The target is the PadR N-terminal domain of a transcription regulator from a Planctomycetota bacterium: MNLQPLVLALLEGGPLYGYLIAQRARKKAGLKWEEGTLYPLLHKMERGGLVRSEWREAPGERRRKYYALTRSGHAALAGARTDWREQVKAVSRILLGGRHADAR

The starting binder is an antibody Fv: VH: EVQLQQFGAELVKPGASVKISCKASGYNVTYQTIDWVKQSHGKSLEWIGDINLYNAITVYNQKFKGKATLTVDKSSSTAYMELRSLTSEDTAIYYCARNGIFGMDHWGQGTSVTVSS VL: DIVMTQSPSSLSVSAGEKVTMSCKSSQSLSDSNGLFDYLAWYQQKPGQPPKLLISGASTRYSGVPDRFTGSGSGTDFTLTISSVQAEDLAVYYCQNNLPSGVTFGAGTKLELK

Here is the predicted structure of the unmutated complex.
């Protein structure tokens, strides 16, 4: 399964460090992402220009590496949403007989 | 440990074009997004746009669409900005910078472009 | 475009004095997660490129002296220099660093008497 669109969506609201990305995937959709899956994906997305990362140490807080969408990342998210909507329509015509038409 | 190298000065005629460079070096430089910033003498900083060194995807400030073209040579990790149809209003120092999440933490020394007859 | 408004346009102070300068954005710079603000401060000395001082509204960049303090959130931000030194002669710029677009304030020029 391609997890990249999901990481893009989780980062839409602003920068997060890896633990928070995984935690939000779990809370929102019950997805359990291990470090051995998430961090290699984040590095690949960074090399592809979809995210950028930066260490931040705010007063009184642990030093953490934050990831954020680039402008290219935001564009990729929009494209991924469009692709998903088209896939849902196509699959629903065969699997559900077209009754999934109101899904958002 | 990112370093951005720019060349110092260009004197050009009105109506001509100029292409200035920004060579990035350091660890993982191929992942960098390079931003371009204009500073006219005695005035504030204006963001022109950015380019991703890896995939060459560009984003422009609307004000500079048609004036500036950003390109990259991935093999040399060099970003370029071409300014076309130069007028006296294009006389400025042009910086390249690495922009992170939290700010532009590395800057080139700037290229001075002077447009004069 | 988000307009960044800095005040005052210039300050003249003696060494050792405390200075405070303001930056206001026309829209909130806070992220939706409530974790930080897309606000940076830069110092530009004559003949030099800008240098990053403060990111995320309040985080000092590596190597920046602790006399520099950034504060504020949302639309109202402040840079404070607790005891101005001779090397602090510069123009100070605030910057919105939102993914939607970068804009800079007009700057506050710090002069020493």
């Amino acid at each position: 399964m391609n997890l990249q669109p999901l990481v893009l969506a989780l980062l839409e609201g602003g920068p997060l460090y890896g633990y928070l990305i995984a935690q939000r995937a779990r809370k929102k959709a019950g997805l359990k992402w291990e470090e051995g899956t998430l961090y290699p994906l984040l590095h690949k997305m960074e090399r592809g220009g979809l995210v950028r990362s930066e260490w931040r140490e705010a007063p009184g807080e642990r030093r953490r590496k934050y990831y954020a969408l680039t402008r290219s990342g935001h564009a990729a998210l929009a494209g991924a949403r469009t692709d998903w909507r088209e896939q849902v329509k196509a699959v629903s015509r065969i699997l559900l007989g077209g009754r999934h038409a109101d899904a958002r | 440990e990112v370093q951005l190298q720019q060349f110092g000065a260009e004197l050009v005629k009105p109506g001509a074009s100029v292409k200035i460079s920004c060579k990035a070096s350091g660890y993982n430089v191929t992942y960098q997004t390079i931003d371009w910033v204009k500073q006219s003498h005695g005035k504030s900083l204006e963001w022109i746009g950015d380019i991703n060194l890896y995939n060459a995807i560009t984003v422009y400030n609307q004000k500079f669409k048609g004036k500036a073209t950003l390109t990259v040579d991935k093999s040399s990790s060099t970003a370029y900005m071409e300014l076309r149809s130069l007028t006296s209003e294009d006389t400025a120092i042009y910086y390249c910078a690495r922009n992170g999440i939290f700010g532009m933490d590395h800057w080139g020394q700037g290229t001075s472009v002077t447009v004069s007859s | 475009d988000i307009v960044m408004t800095q005040s005052p346009s210039s300050l003249s102070v003696s060494a050792g004095e405390k200075v405070t300068m303001s930056c206001k954005s026309s829209q909130s710079l806070s992220d939706s997660n409530g974790l930080f603000d897309y606000l940076a401060w830069y110092q530009q000395k004559p003949g030099q490129p800008p240098k990053l001082l403060i990111s995320g509204a309040s985080t000092r960049y590596s190597g920046v002296p602790d006399r520099f303090t950034g504060s504020g959130s949302g639309t109202d931000f402040t840079l404070t220099i607790s005891s101005v030194q001779a090397e602090d002669l510069a123009v100070y710029y605030c910057q919105n660093n939102l993914p939607s677009g970068v804009t800079f304030g007009a700057g506050t020029k710090l002069e020493l008497k």

The site spans the target's G13–L16 loop, a helix end at R47 and G48, strands carrying R52–R56 and Y66–A68, and a helix bearing R71 and S72. Binder residues are marked HC (heavy chain) or LC (light chain) and numbered sequentially along each chain; unmarked residues are the target's. All structures and binding outcomes here are computed, and none has been measured. Each mutant is compared with the parent, the best design so far.

Problem. HC Y54 rests on R47 and G48, LC F36 covers P15, and LC G56 grazes R56. Would HC Y54T, LC F36Q and LC G56N together make the binder bind any differently?

Solution. Yes, far more weakly, by prediction. No reliable pose emerges. Losing two aromatic faces may be the cause, but the edits cannot be separated.

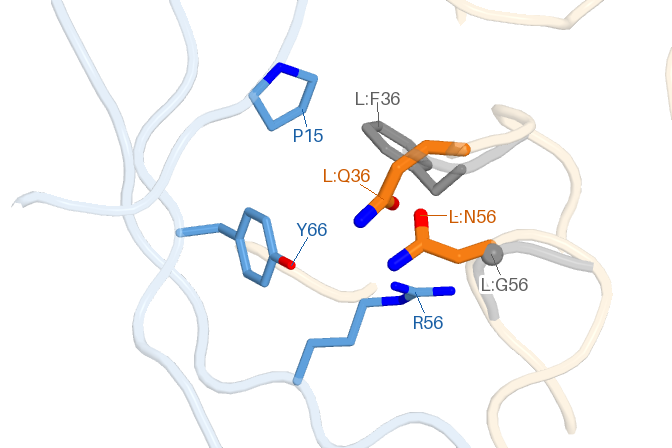
LC F36Q and LC G56N laid onto the parent's pose near P15, R56 and Y66, with old side chains gray, new ones orange and target residues blue. Dashes in these pictures mark polar contacts in a single prediction; the text goes by what most predictions agree on, which may be fewer bonds.

Problem. HC F102 lies against E54, R56 and Y66. LC N33 touches L16 and hydrogen-bonds to R24 and the G14 backbone, while LC L35 is peripheral. What is the likely effect of HC F102W, LC N33Y and LC L35E?

Solution. Likely no real change, so the parent stays. HC W102 adds P15 but drops a backbone hydrogen bond to E54. LC Y33 bonds to the L10 backbone and covers G13, G14, L16 and R24; LC E35 finds no partner. Gains and losses may cancel.

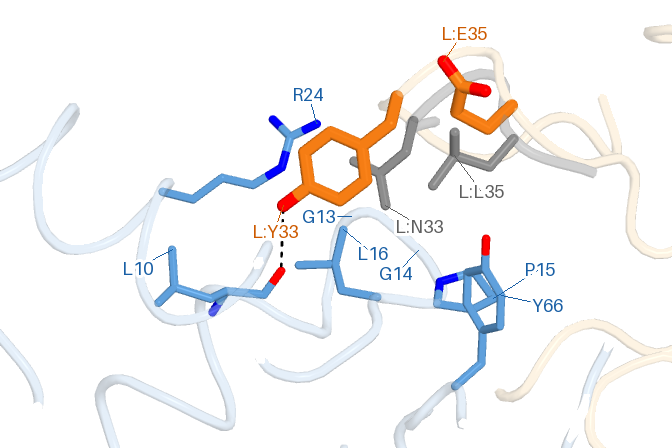
LC N33Y and LC L35E near L10, G13–L16 and R24.

Problem. HC N52 has no lasting contact, HC F102 lies on E54, R56 and Y66, and LC N33 bonds to G14 and R24. How would HC N52H, HC F102W and LC N33L change engagement?

Solution. They greatly weaken predicted engagement, leaving no trustworthy pose. Leucine cannot supply the asparagine's side-chain hydrogen bonds, though the histidine could also be responsible.

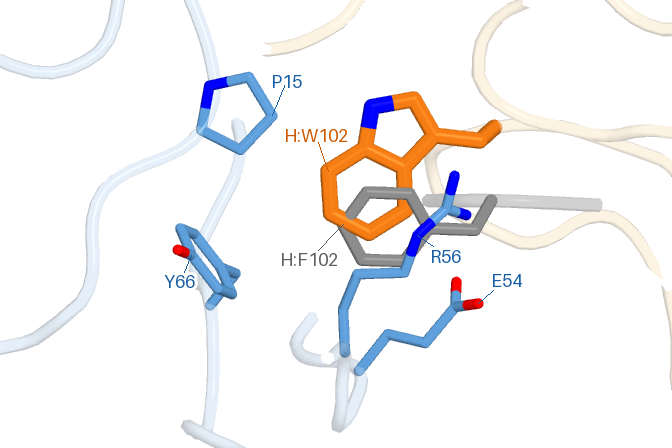
HC F102W beside P15, E54, R56 and Y66.

Problem. HC N52 lacks a partner, HC N99 in CDR-H3 only brushes R52, and LC N33 holds G14 and R24. Is there any binding benefit from HC N52F, HC N99S and LC N33Y?

Solution. Yes, a predicted benefit, and this mutant becomes the parent. HC F52 covers R47, G48 and G49, where glycines leave backbone exposed to a flat ring. HC S99 hydrogen-bonds to R52 and R71, and HC D35 gains a salt bridge to R71. LC Y33 again reaches L10 and spreads over the G13 loop. Any of the three edits may contribute.

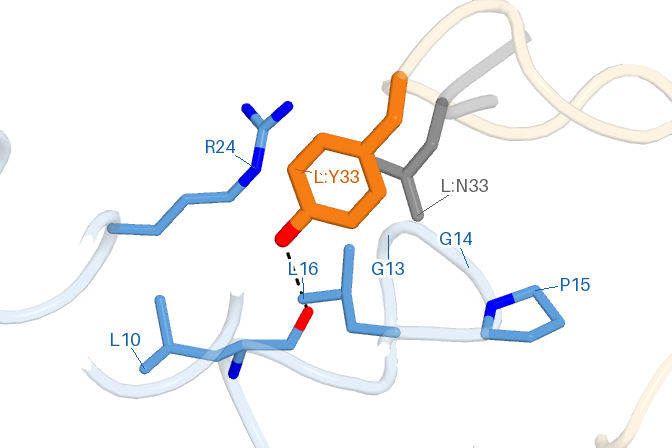
LC N33Y near L10, G13–L16 and R24.

Problem. HC F52 covers R47–G49, LC Y33 spans L10 to R24, and LC L98 skims R71. Would HC F52Y, LC Y33N and LC L98F alter binding?

Solution. Yes, the mutant is expected to bind more weakly. HC Y52 keeps only G49, LC N33 recovers its hydrogen bonds without the ring's packing, and LC F98 makes no lasting contact. The HC D35 salt bridge also goes. Reduced coverage of both glycine patches is a plausible cause.

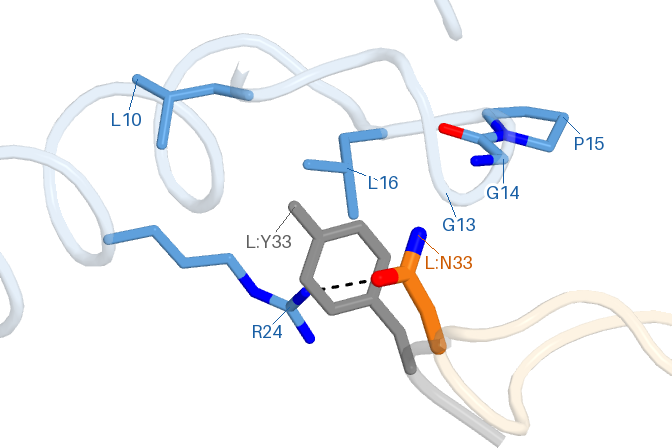
LC Y33N near L10, G13–L16 and R24.

Problem. In this parent, HC F102 leans on E54 and R56. What is the likely effect of HC F102W alone?

Solution. Likely a gain in binding, and the edit is carried forward. HC W102 packs against P15, R56 and Y66 and hydrogen-bonds to E54. The indole probably suits this mixed surface by offering both a wider face and an NH donor. The earlier mutants containing it had different parent contacts and accompanying edits, which may have hidden its value.

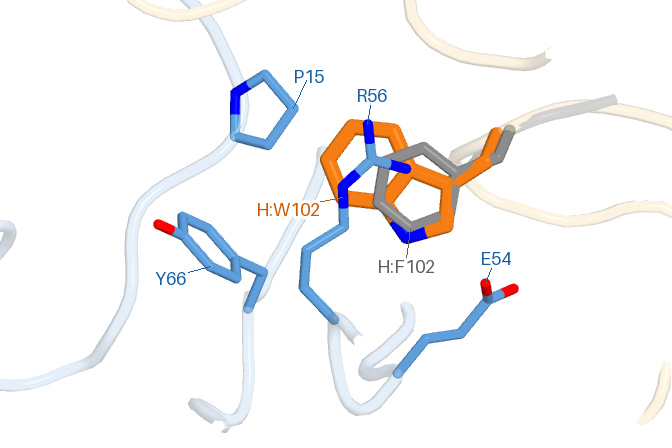
HC F102W among P15, E54, R56 and Y66.

Problem. LC F36 in CDR-L1 now touches P15, R56 and Y66. How would LC F36Y change engagement?

Solution. It sharply weakens engagement in the model. The tyrosine keeps only P15, while HC I101 loses P15 and LC Y33 loses G14. The added hydroxyl may fit poorly here and displace neighboring contacts.

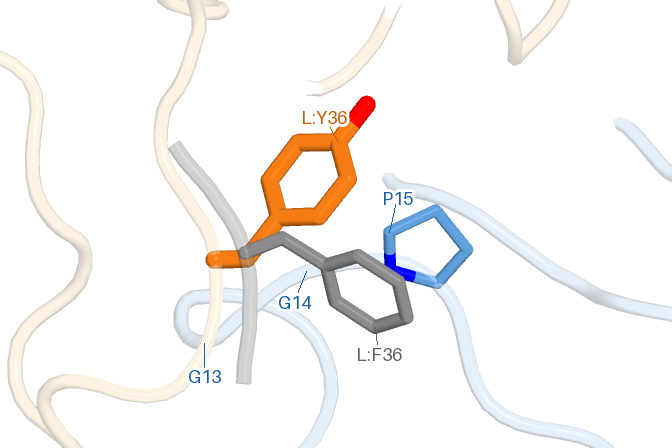
LC F36Y near G13, G14 and P15, with the parent laid onto the new pose.

Problem. HC S99 hydrogen-bonds to both R52 and R71. Is there any binding benefit from HC S99G?

Solution. None; it is a large predicted liability. Glycine only grazes R52, and a new contact between HC Y31 and E46 does not compensate. The serine hydroxyl seems to matter as a link between the two arginines.

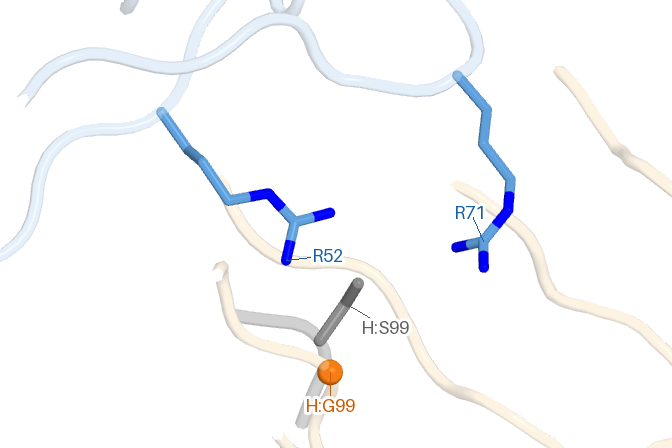
HC S99G beside R52 and R71.

Problem. LC Y33 bonds to the L10 backbone and covers G13, G14, L16 and R24. Would LC Y33V make the binder bind any differently?

Solution. Yes, far more weakly, the prediction says. The binder takes a different pose, with the valine on P15. A short side chain without a hydroxyl presumably can neither cover the loop nor reach L10.

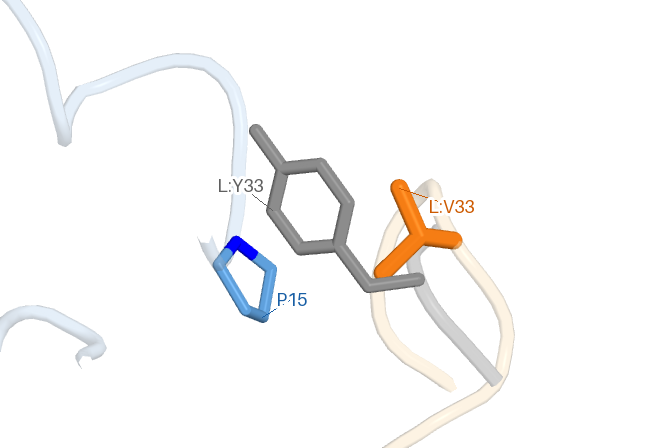
LC Y33V near P15, with the parent laid onto the new pose.

Problem. LC D31 sits against G14. What is the likely effect of LC D31S?

Solution. Likely no real change, and the edit is not kept. Serine just skims G13 and G14. A few other contacts lapse, including LC T59's hydrogen bond to R56, apparently at little cost. The negative charge seems dispensable here.

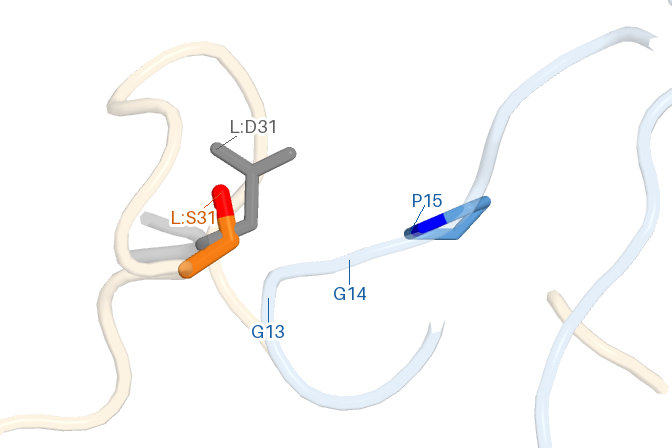
LC D31S beside G13, G14 and P15.

Problem. HC D50 in CDR-H2 forms a salt bridge with R71. How would HC D50L change engagement?

Solution. It weakens computed engagement considerably. Leucine makes no stable contact, HC S99 loses R71, and HC F52 loses R47. The carboxylate probably both balances the arginine's charge and positions it for other partners.

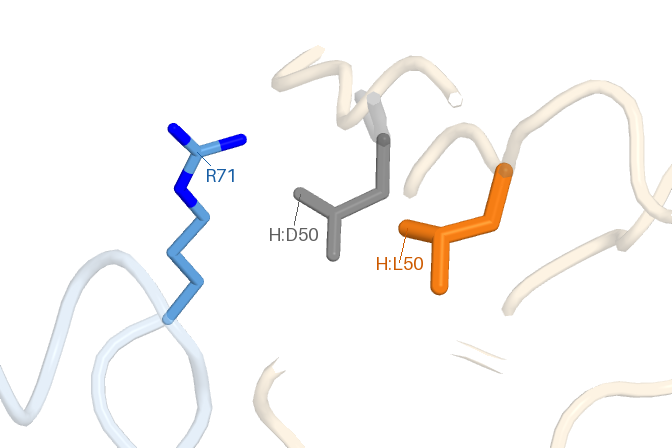
HC D50L beside R71.

Problem. HC D50 pairs with R71, HC T58 brushes S72, and LC Y38 rests on P15. Is there any binding benefit from HC D50Y, HC T58I and LC Y38F?

Solution. None; the predicted loss is large. HC Y50 only grazes T70 and R71, HC I58 has no partner, and LC F38 retains P15. Nearby HC contacts with G48 and S72 vanish. The missing salt bridge is the leading suspect, given the leucine result.

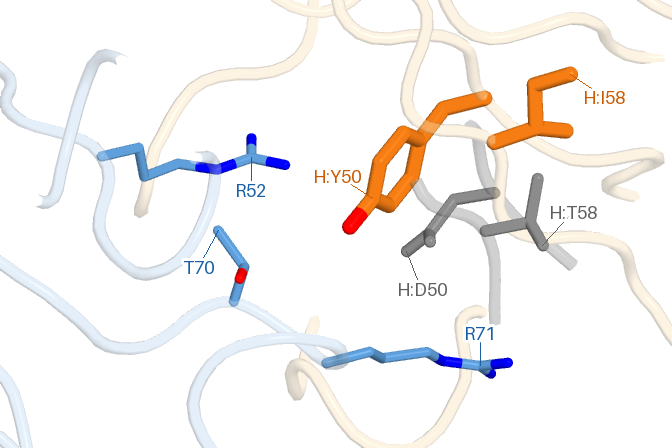
HC D50Y and HC T58I near R52, T70 and R71.

Problem. HC G100 lies near R52 and E54, LC D31 touches G14, and LC S100 touches H74. Would HC G100L, LC D31F and LC S100P alter binding?

Solution. Yes, much weaker binding is predicted. HC L100 meets E54, LC F31 covers G14 and P15, and the LC P100 backbone bonds to R71. However, HC S99 loses R71, and HC I101 and HC W102 both lose Y66. Added bulk may unseat CDR-H3, though no edit is isolated.

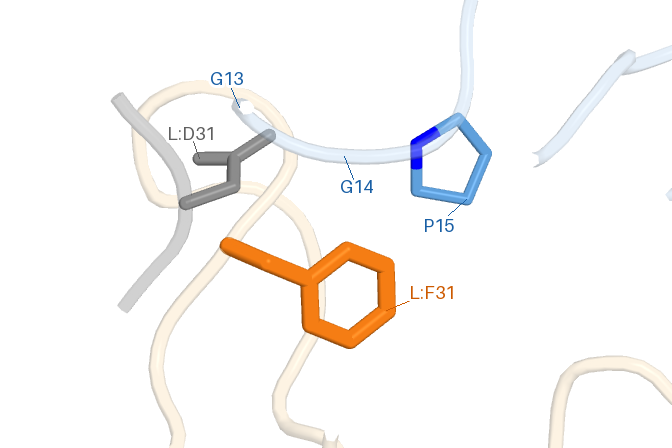
LC D31F beside G13, G14 and P15.

Problem. HC F52 covers R47–G49, HC S99 links R52 and R71, and LC L35 skims P15, L16 and L20. What is the likely effect of HC F52H, HC S99D and LC L35F?

Solution. Likely a large loss in binding. HC H52 keeps only G49, and LC F35 just brushes R24. HC D99 forms salt bridges with both arginines, yet these do not rescue the mutant. The smaller, more polar ring at HC 52 may be to blame, but a cost from the aspartate cannot be excluded.

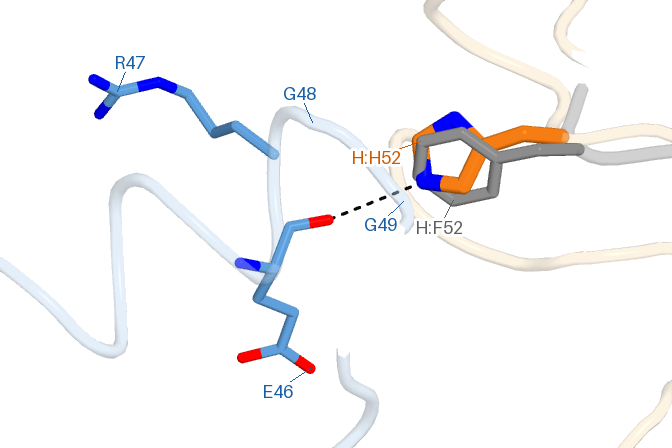
HC F52H near E46, R47, G48 and G49.

Problem. HC S99 supplies hydrogen bonds to R52 and R71. How would HC S99V change engagement?

Solution. It greatly weakens modelled engagement. Valine hardly reaches R52, and the hydrogen bonds from HC W102 to E54 and LC N97 to R71 disappear. As glycine also loses, the position seems to need a polar group as well as small size.

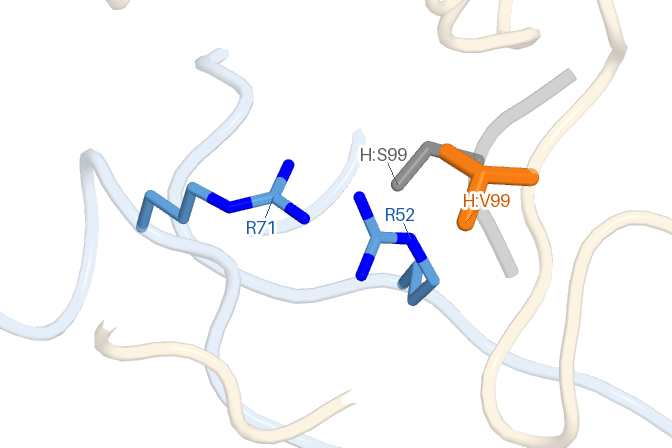
HC S99V beside R52 and R71.

Problem. LC L35 makes only glancing contact with P15, L16 and L20. Is there any binding benefit from LC L35E?

Solution. No benefit and no harm are predicted, so the parent stands. Glutamate makes no lasting contact, suggesting that this position lies outside the working interface.

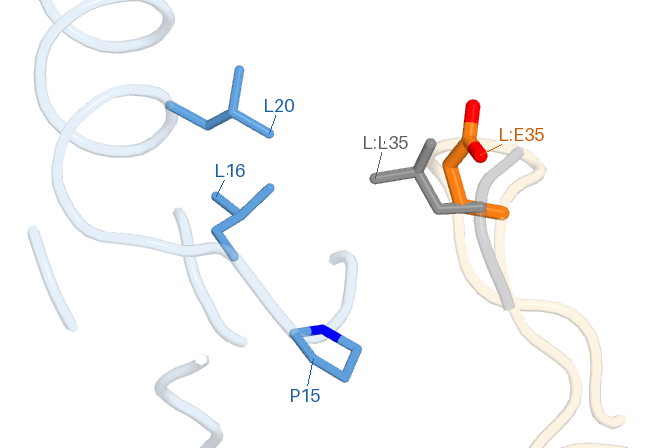
LC L35E near P15, L16 and L20.

Problem. HC F52 lies across R47, G48 and G49. Would HC F52Y alone make the binder bind any differently?

Solution. Yes, more weakly, by prediction. Tyrosine keeps all three contacts and adds a hydrogen bond to the E46 backbone, while LC P99 loses H74. These contacts do not readily explain the decline.

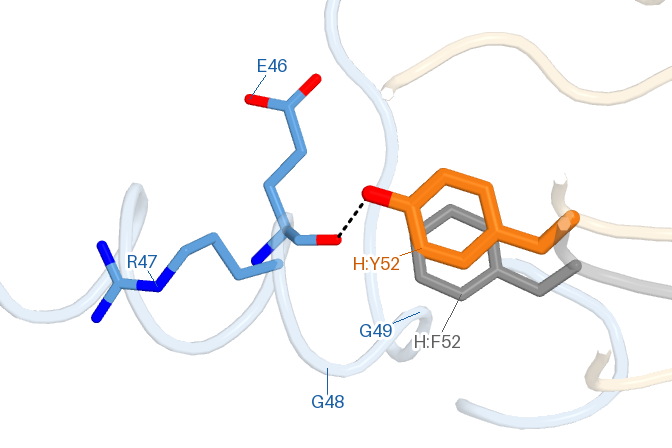
HC F52Y near E46, R47, G48 and G49.

Problem. LC Y33 covers G13, G14, L16 and R24 and bonds to L10. What is the likely effect of LC Y33I?

Solution. Likely a large loss in binding. The pose shifts, placing isoleucine on P15 and Y66, while HC S99 loses a hydrogen bond to R52 and HC I101 loses P15 and S53. As with valine, a branched aliphatic side chain seems unable to hold the loop in register.

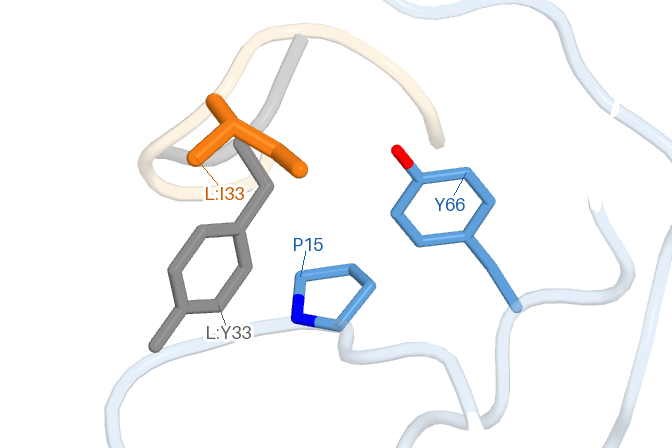
LC Y33I near P15 and Y66, with the parent laid onto the new pose.

The best design carries HC N52F, HC N99S, HC F102W and LC N33Y. It is predicted to bind far better than the start, with moderate confidence in the modelled interface.

Its sequence is: VH: EVQLQQFGAELVKPGASVKISCKASGYNVTYQTIDWVKQSHGKSLEWIGDIFLYNAITVYNQKFKGKATLTVDKSSSTAYMELRSLTSEDTAIYYCARSGIWGMDHWGQGTSVTVSS VL: DIVMTQSPSSLSVSAGEKVTMSCKSSQSLSDSYGLFDYLAWYQQKPGQPPKLLISGASTRYSGVPDRFTGSGSGTDFTLTISSVQAEDLAVYYCQNNLPSGVTFGAGTKLELK

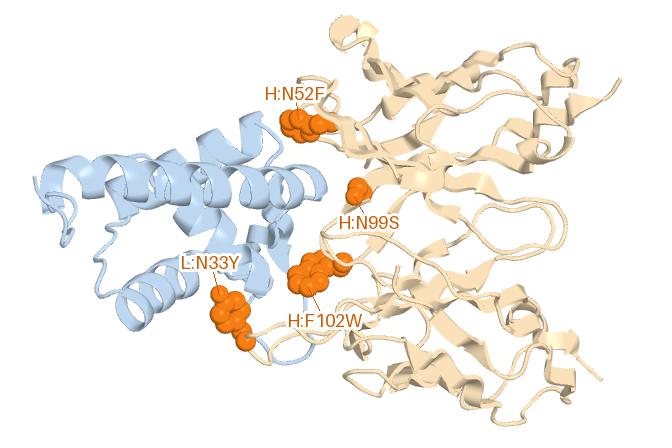
The final complex, with the target pale blue, the binder pale orange and side chains differing from the start as orange spheres.

The predictions favor a polar network around R71, with aspartates at HC 35 and HC 50 and a serine at HC 99 that also holds R52. Around it they favor well-matched rings: phenylalanine at HC 52 over R47–G49, tryptophan at HC 102 against P15, R56 and Y66 with a bond to E54, tyrosine at LC 33 across the G13 loop, and phenylalanine at LC 36 on P15. HC I101 packs between P15 and the strands, although it is never varied. LC 31 tolerates serine and LC 35 tolerates glutamate. The predictions disfavor removing the HC 50 charge, glycine or valine at HC 99, branched aliphatic residues at LC 33, and adding a hydroxyl to the ring at HC 52 or LC 36.